The starting design is a 125-residue nanobody that sits across helices, strands and loops of a polymerase nucleotidyl transferase domain-containing protein from Thermococcus barophilus. All complexes described here are computed models, and the binding outcomes are predicted from them, not measured.

Target sequence: MLEEVKRIILEESSKLGITVENVILFGSRARGNYRKDSDWDILIIVKEPLSRTEYRELWRRIYEKVELPADILIVSKKDFEKLKGLKGYVYYYASKEGVKI

Starting nanobody, numbered sequentially: QVQLQESGGGLVQAGGSLRLSCAASGGTSSNYDMGWFRQAPGKEREFVAASDWDGGSTYYADSVRGRFTISRDNAKNTVYLEMNSLKPEDTAVYYCAARLPGNFRVSRERYYVFWGQGTQVTVSS

The predicted pose of the binder on its target:
């Protein structure tokens, strides 16, 4: 299940020339307190900042192929490092409870 | 990082109009999805409206659709919320917020990492 999601992410990123640093599961699925119908919160950390067009295209390609109910967020390594300390926001929770997949 | 400052709040009679402004500094608002949220006394903060980073799409909560309009002036680095046909239930502190584009969940407040201090809107009956 998650191996297939990761494979799709890496494949679609590669087709666009985008280098993925990490794929992180966070949220209730990572904490283990999820409901059956909970979304899979997935953070994709990419090596270089993306243009607006690249963000939109990569996100769309992944969503079209991923079979599970995923909430996918893409961020550059640089932005993730800057924002992960902001308590109460998504990047903090991904950094504290996230599981590399 | 971007800093946000709201203005334009105040007291208005029901049926009236207000225009809120959100000035961005320390960054370019055209690189962010921009949103408006509000918090009434005793309630959770709720989504009002958003404008995506390329200006092609706007999003509204059902409670304000048709009455409120979000717009941008990227030359002035400013986002606006035009509020018409105001109702007493629109009374709240209104916050401008920004997030990096990275998904389409523009109504989820936890994706917004830059926030203004808020401006009070009071609608009298």
């Amino acid at each position: 299940m998650l191996e297939e999601v990761k494979r799709i992410i890496l494949e679609e990123s590669s087709k666009l020339g985008i280098t993925v640093e990490n794929v992180i599961l966070f949220g209730s699925r990572a904490r283990g307190n999820y409901r059956k119908d909970s979304d899979w919160d997935i953070l994709i950390i990419v090596k270089e900042p993306l243009s607006r067009t690249e963000y939109r295209e990569l996100w769309r390609r992944i969503y079209e192929k991923v079979e599970l109910p995923a909430d996918i967020l893409i961020v550059s390594k640089k932005d993730f490092e800057k924002l992960k300390g902001l308590k109460g926001y998504v990047y903090y929770y991904a950094s504290k409870e996230g599981v590399k997949i | 990082q971007v800093q946000l400052q709201e203005s334009g709040g105040g007291l208005v009679q029901a049926g009236g109009s207000l225009r809120l402004s959100c000035a961005a500094s320390g960054g370019t608002s055209s690189n962010y999805d921009m949103g408006w949220f509000r918090q009434a006394p005793g309630k959770e903060r709720e989504f009002v409206a958003a404008s995506d980073w390329d200006g092609g799409s706007t999003y509204y909560a059902d409670s304000v659709r048709g009455r409120f309009t979000i717009s941008r002036d990227n030359a002035k680095n400013t986002v606006y919320l035009e509020m018409n046909s105001l109702k007493p239930e629109d009374t709240a502190v209104y916050y401008c917020a920004a997030r990096l584009p990275g998904n389409f969940r523009v109504s989820r407040e936890r994706y917004y990492v830059f926030w203004g201090q808020g401006t009070q809107v009071t609608v009298s009956s």

CDR3 supplies most of the interface. Its arginines pair with target D39, D41 and D71, while its hydrophobic residues lie against target W59, Y63, L73, L83 and the stretch from Y89 to Y91. CDR1 and CDR2 meet the target helix bearing R52 and R56. Each mutant is made from the best design so far, called the parent, and compared with it.

The first mutant, L100Y, replaces a CDR3 leucine that rests against target D79. The substitution is predicted to be harmful and is discarded. No reliable binding pose emerges, so it is only a guess that the larger, rigid ring fits poorly here.

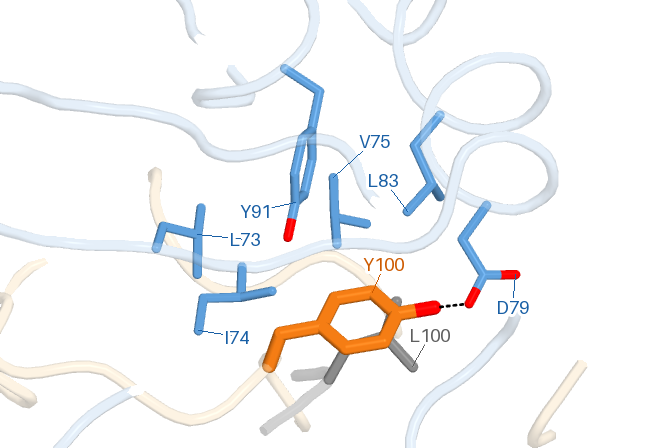
L100Y near target V75, D79, L83 and Y91, with the old side chain in gray, the new one in orange and target residues in blue. Each close-up shows one of several predicted models, with close polar atoms joined by dashes; only those that persist from model to model count as bonds in the text.

The next mutant combines S30N, D54E and N103S. In the parent, S30 has a backbone hydrogen bond with target R52, D54 forms a salt bridge with target R56, and N103 touches target W59 and L73 while bonding to the backbone of I72. Together the substitutions are predicted to be helpful, and all are kept. N30 and E54 hold no steady contact, and S103 only grazes target D71, I72 and L73, but binder D33 gains a salt bridge to target R52, which P101 now also touches. The benefit may be indirect and cannot be assigned to any one substitution.

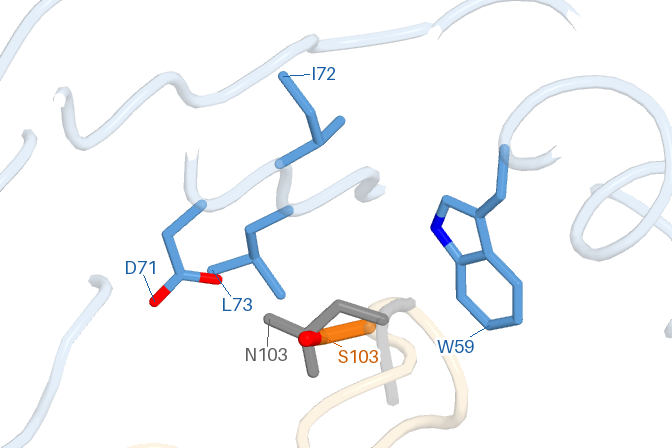
N103S beside target W59, D71, I72 and L73.

F104I exchanges a CDR3 ring lying on target W59 for a branched aliphatic chain. It is predicted to be helpful and joins the parent. The isoleucine reaches both W59 and Y63 of the target, suggesting that its compact shape fits this aromatic patch better.

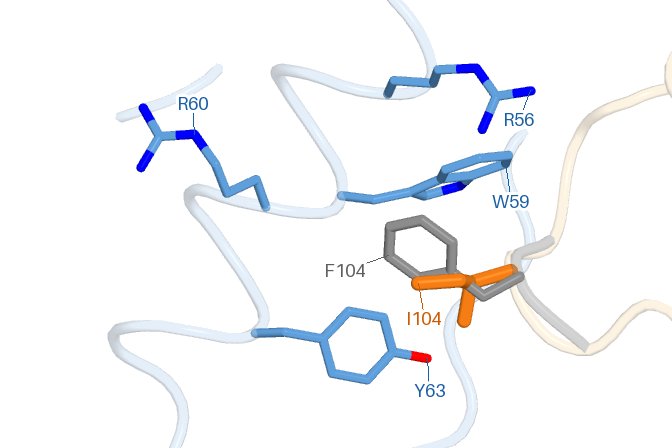
F104I with target R56, W59, R60 and Y63.

In CDR2, D52S removes a carboxylate that pairs with target R52 and R56. This is predicted to be very harmful, and the aspartate stays. The serine finds no lasting partner. Although binder W53 and S103 gain hydrogen bonds, G102 loses its backbone bond to target I74 and R110 its salt bridge to target D41. In this parent, charge pairing with the basic helix probably helps to position CDR3 as well.

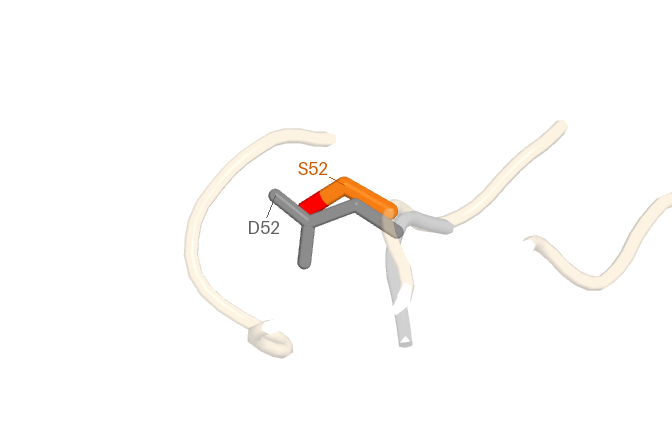
D52S, with the parent laid onto the mutant's pose and no target residue close enough to be drawn.

R108T takes away a CDR3 arginine that forms salt bridges with target D39 and D71. The change is predicted to be helpful and is carried forward. The threonine has no steady contact, but the nanobody shifts: N30 gains a backbone hydrogen bond with target R52, and E54 lies against target R56 in a salt bridge. Meanwhile binder D52 releases target R56, and L100 leaves target D79 and L83. The new seating appears to be worth more than the lost ion pairs.

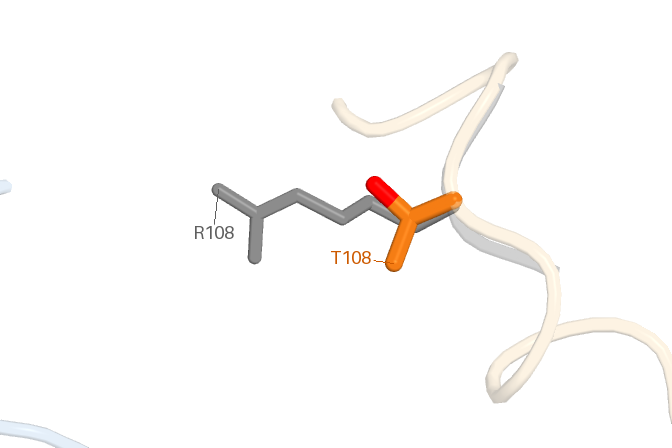
R108T, with the parent superimposed on the new pose and no target residue within drawing distance.

R110V alters a CDR3 residue that now leans on target Y89 and Y93 and shares a backbone hydrogen bond with target V90. Predicted to be strongly harmful, it is dropped. Valine keeps those contacts and adds target G88, while binder L100 loses touch with target V75. The contacts hardly explain so large a penalty, though the arginine's length or charge may matter.

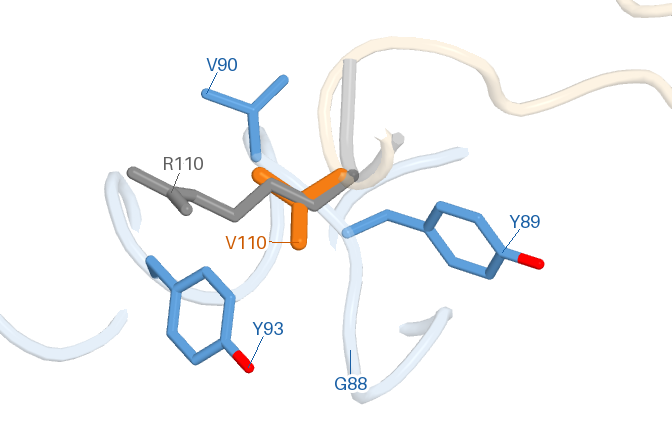
R110V against target G88, Y89, V90 and Y93.

E54D, S103N and T108R together restore starting residues. In the parent, E54 pairs with target R56, S103 hydrogen-bonds to target D71, and T108 has no regular partner. The combination is predicted to be very harmful, so the parent stands. D54 keeps the salt bridge, N103 moves against target W59, and R108 pairs with target D41 and D71. However, binder I104 loses its hold on target D71, R105 loses target D39, and R110 approaches the like charge of target R31. The restored arginine may compete with R105 for the acidic patch, but its effect is not isolated here.

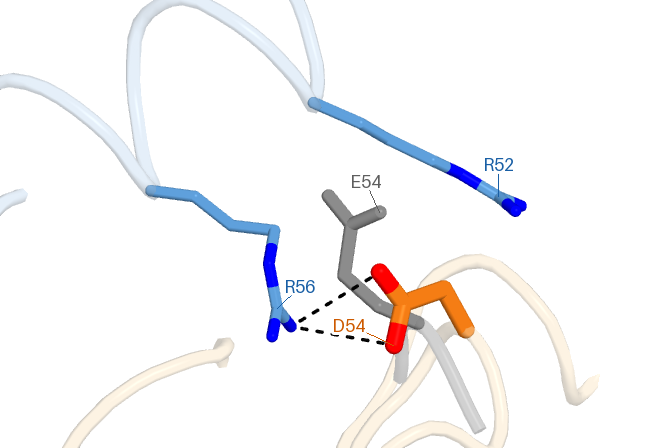
E54D near target R52 and R56, with the parent laid onto the new pose.

G102Q adds a long polar side chain where a CDR3 glycine only brushes target W59, Y63, D71 and I72. The substitution is predicted to be severely harmful and is rejected. The mutant cannot be placed with confidence; perhaps the loop lacks room for glutamine or needs backbone angles that favor glycine.

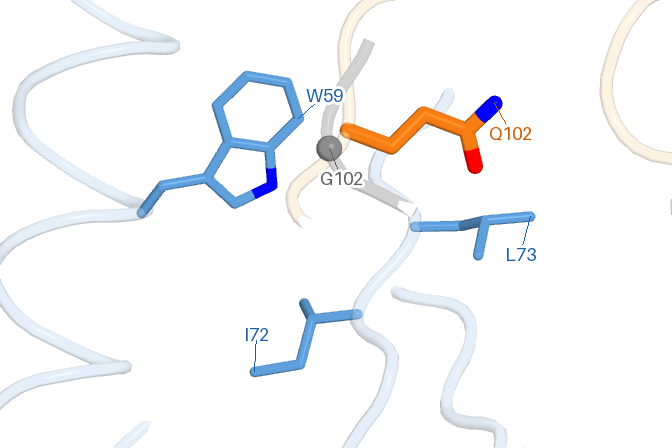
G102Q beside target W59, I72 and L73.

L100I moves the branch point of a side chain that now touches target V75 and Y91. This mutant is predicted to be helpful and becomes the parent. I100 settles against target Y55 and binder V113 gains target L86, while P101 and I104 give up their packing against target Y55 and D71, respectively. Since leucine and isoleucine are isomers, shape is the likely cause.

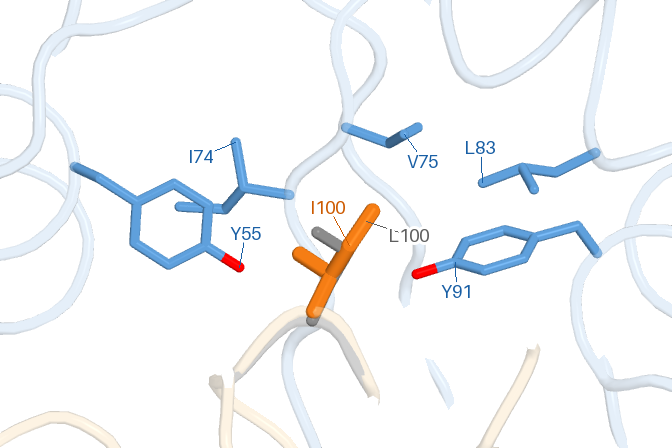
L100I among target Y55, I74, V75, L83 and Y91.

G102F puts an aromatic ring on the glycine, whose backbone now hydrogen-bonds to target W59. It is predicted to be very harmful, and glycine is retained. No dependable pose is found. As with glutamine, crowding or backbone strain seems a likelier cause than polarity.

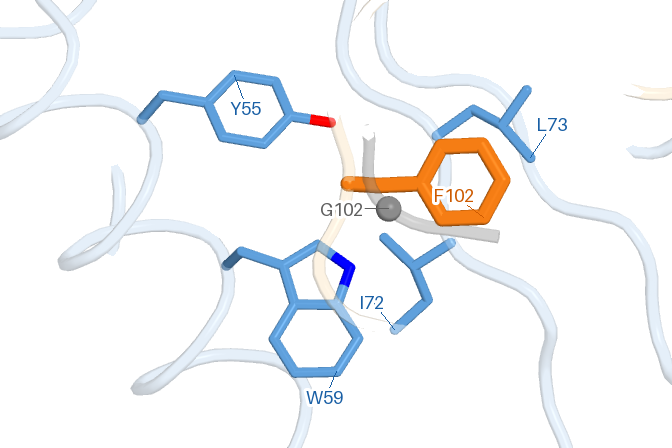
G102F with target Y55, W59, I72 and L73.

I100V shortens the side chain resting on target Y55 by one carbon. The trim is predicted to be highly harmful and is not adopted. The pose becomes uncertain, but the series suggests a narrow fit: valine may be too short and tyrosine too bulky, with isoleucine better shaped than leucine.

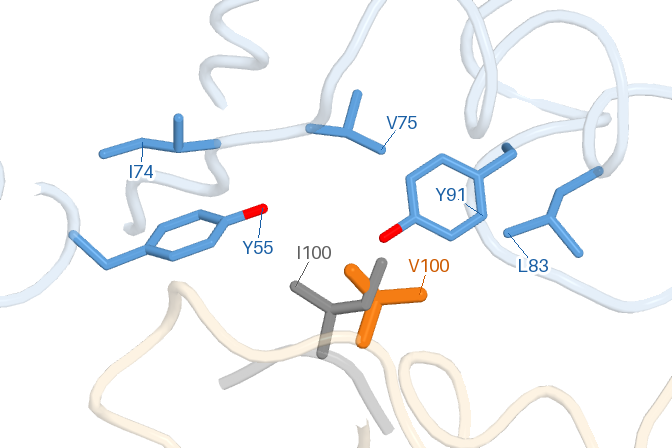
I100V near target Y55, I74, V75, L83 and Y91.

S103H places an imidazole ring where serine hydrogen-bonds to target D71. This is predicted to be very harmful, leaving the parent unchanged. No trustworthy complex results. A small hydroxyl group plausibly reaches the carboxylate in a space that cannot take a ring.

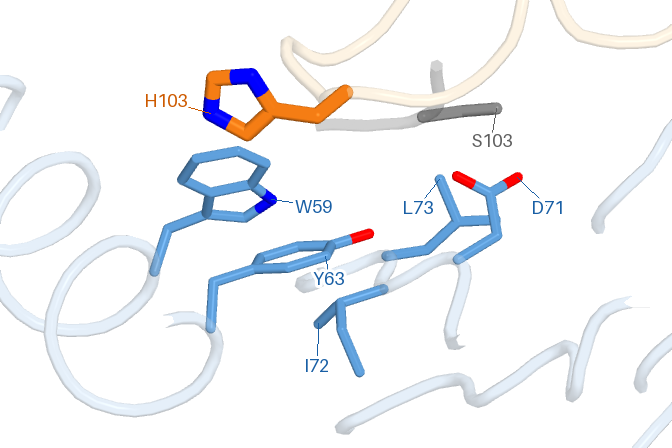
S103H laid onto the parent's pose, near target W59, Y63, D71, I72 and L73.

Another mutant combines W53G, P101E and I104T. In the parent, W53 spreads over target R52, Y55 and R56, and the three binder residues make backbone hydrogen bonds with target R52, Y55 and D71, respectively. The set is predicted to be severely harmful and is discarded. With no settled pose, the blame cannot be divided: losing the indole surface, loosening the proline backbone and making position 104 polar could each contribute.

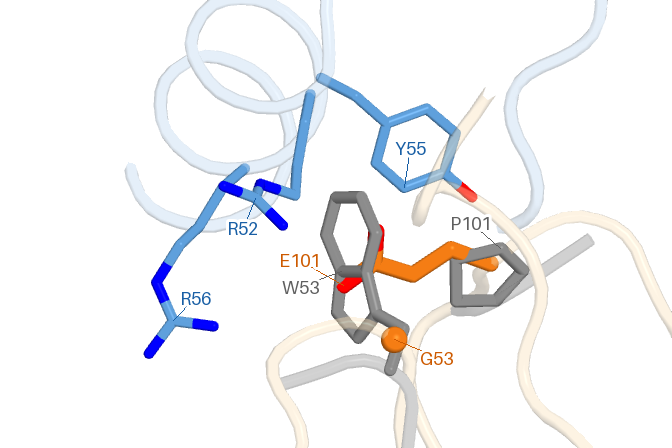
P101E and W53G beside target R52, Y55 and R56.

G102H introduces a polar ring at the glycine whose backbone bonds to target W59. Histidine is predicted to be very harmful here and is not kept. The binding geometry is again unresolved, consistent with a position that tolerates side chains poorly.

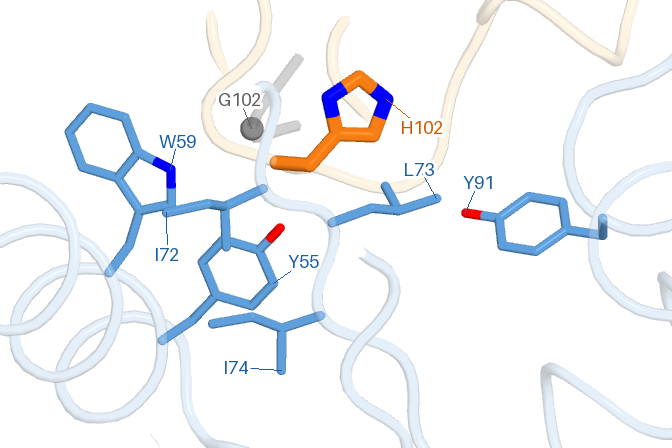
G102H among target Y55, W59, I72, L73, I74 and Y91.

Y111K swaps a CDR3 tyrosine lying against target L73 and V90 for a flexible, charged chain. The exchange is predicted to be strongly harmful, so tyrosine remains. The mutant has no convincing pose; lysine probably covers this nonpolar surface poorly, and burying its charge would be costly.

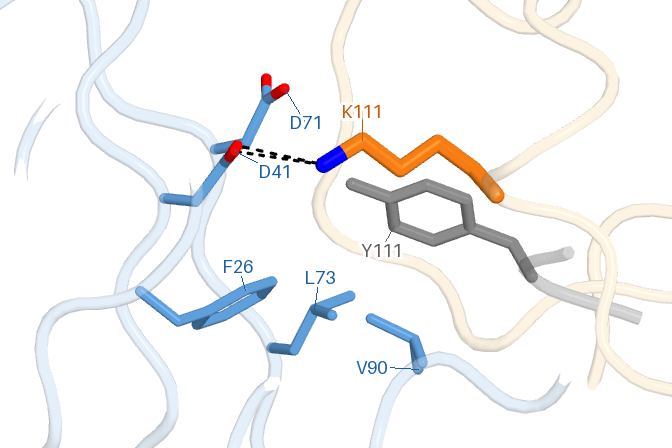
Y111K near target F26, D41, D71, L73 and V90.

G102N gives a short amide side chain to the glycine bonded to target W59. It is predicted to be very harmful and is set aside. The asparagine touches target L73, bonds backbone to backbone with target I74 and hydrogen-bonds to target Y91. Other contacts appear along the loop, but binder I100 loses target Y55, I104 its bond to target D71, and R105 its salt bridge to target D41. Accommodating a side chain here seems to rearrange CDR3 at a cost that the new contacts do not repay.

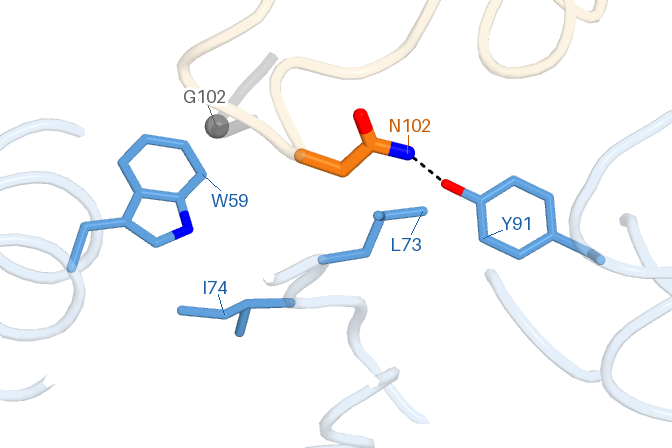
G102N near target W59, L73, I74 and Y91, with the parent laid onto the new pose.

The best design overall carries S30N, D54E, L100I, N103S, F104I and R108T. Its interface is modeled with confidence, and it is predicted to bind far better than the starting nanobody.

Final sequence: QVQLQESGGGLVQAGGSLRLSCAASGGTSNNYDMGWFRQAPGKEREFVAASDWEGGSTYYADSVRGRFTISRDNAKNTVYLEMNSLKPEDTAVYYCAARIPGSIRVSTERYYVFWGQGTQVTVSS

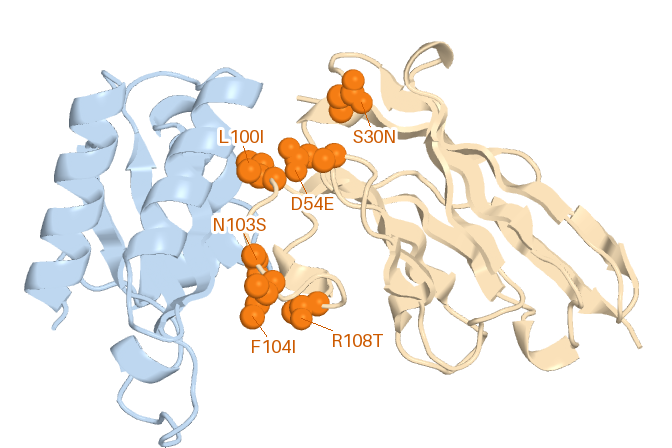
The final complex, with the target in pale blue, the binder in pale orange and side chains that differ from the start as orange spheres.

Against the target helix bearing R52, Y55 and R56, the predictions favor a broad aromatic residue flanked by acids, as in binder D52, W53 and E54, although only D52 is tested alone. In CDR3 they favor isoleucine at 100 against target Y55, followed by a compact run of P101, G102, S103 and I104 that hydrogen-bonds to target Y55, W59 and D71, largely through backbone atoms. The target's acidic patch of D39, D41 and D71 is served by binder R105, with a small neutral residue preferred to another arginine at 108. Binder R110, Y111, V113, F114 and W115 cover the largely hydrophobic target surface formed by L73, L83, L86, Y89, V90, Y91 and Y93.

The predictions disfavor every side chain tried in place of glycine at binder position 102, as well as valine or tyrosine at 100, histidine at 103, serine at 52, valine at 110 and lysine at 111. Overall, they appear to favor a CDR3 shaped to seat closely on the target over one that simply adds salt bridges or bulk.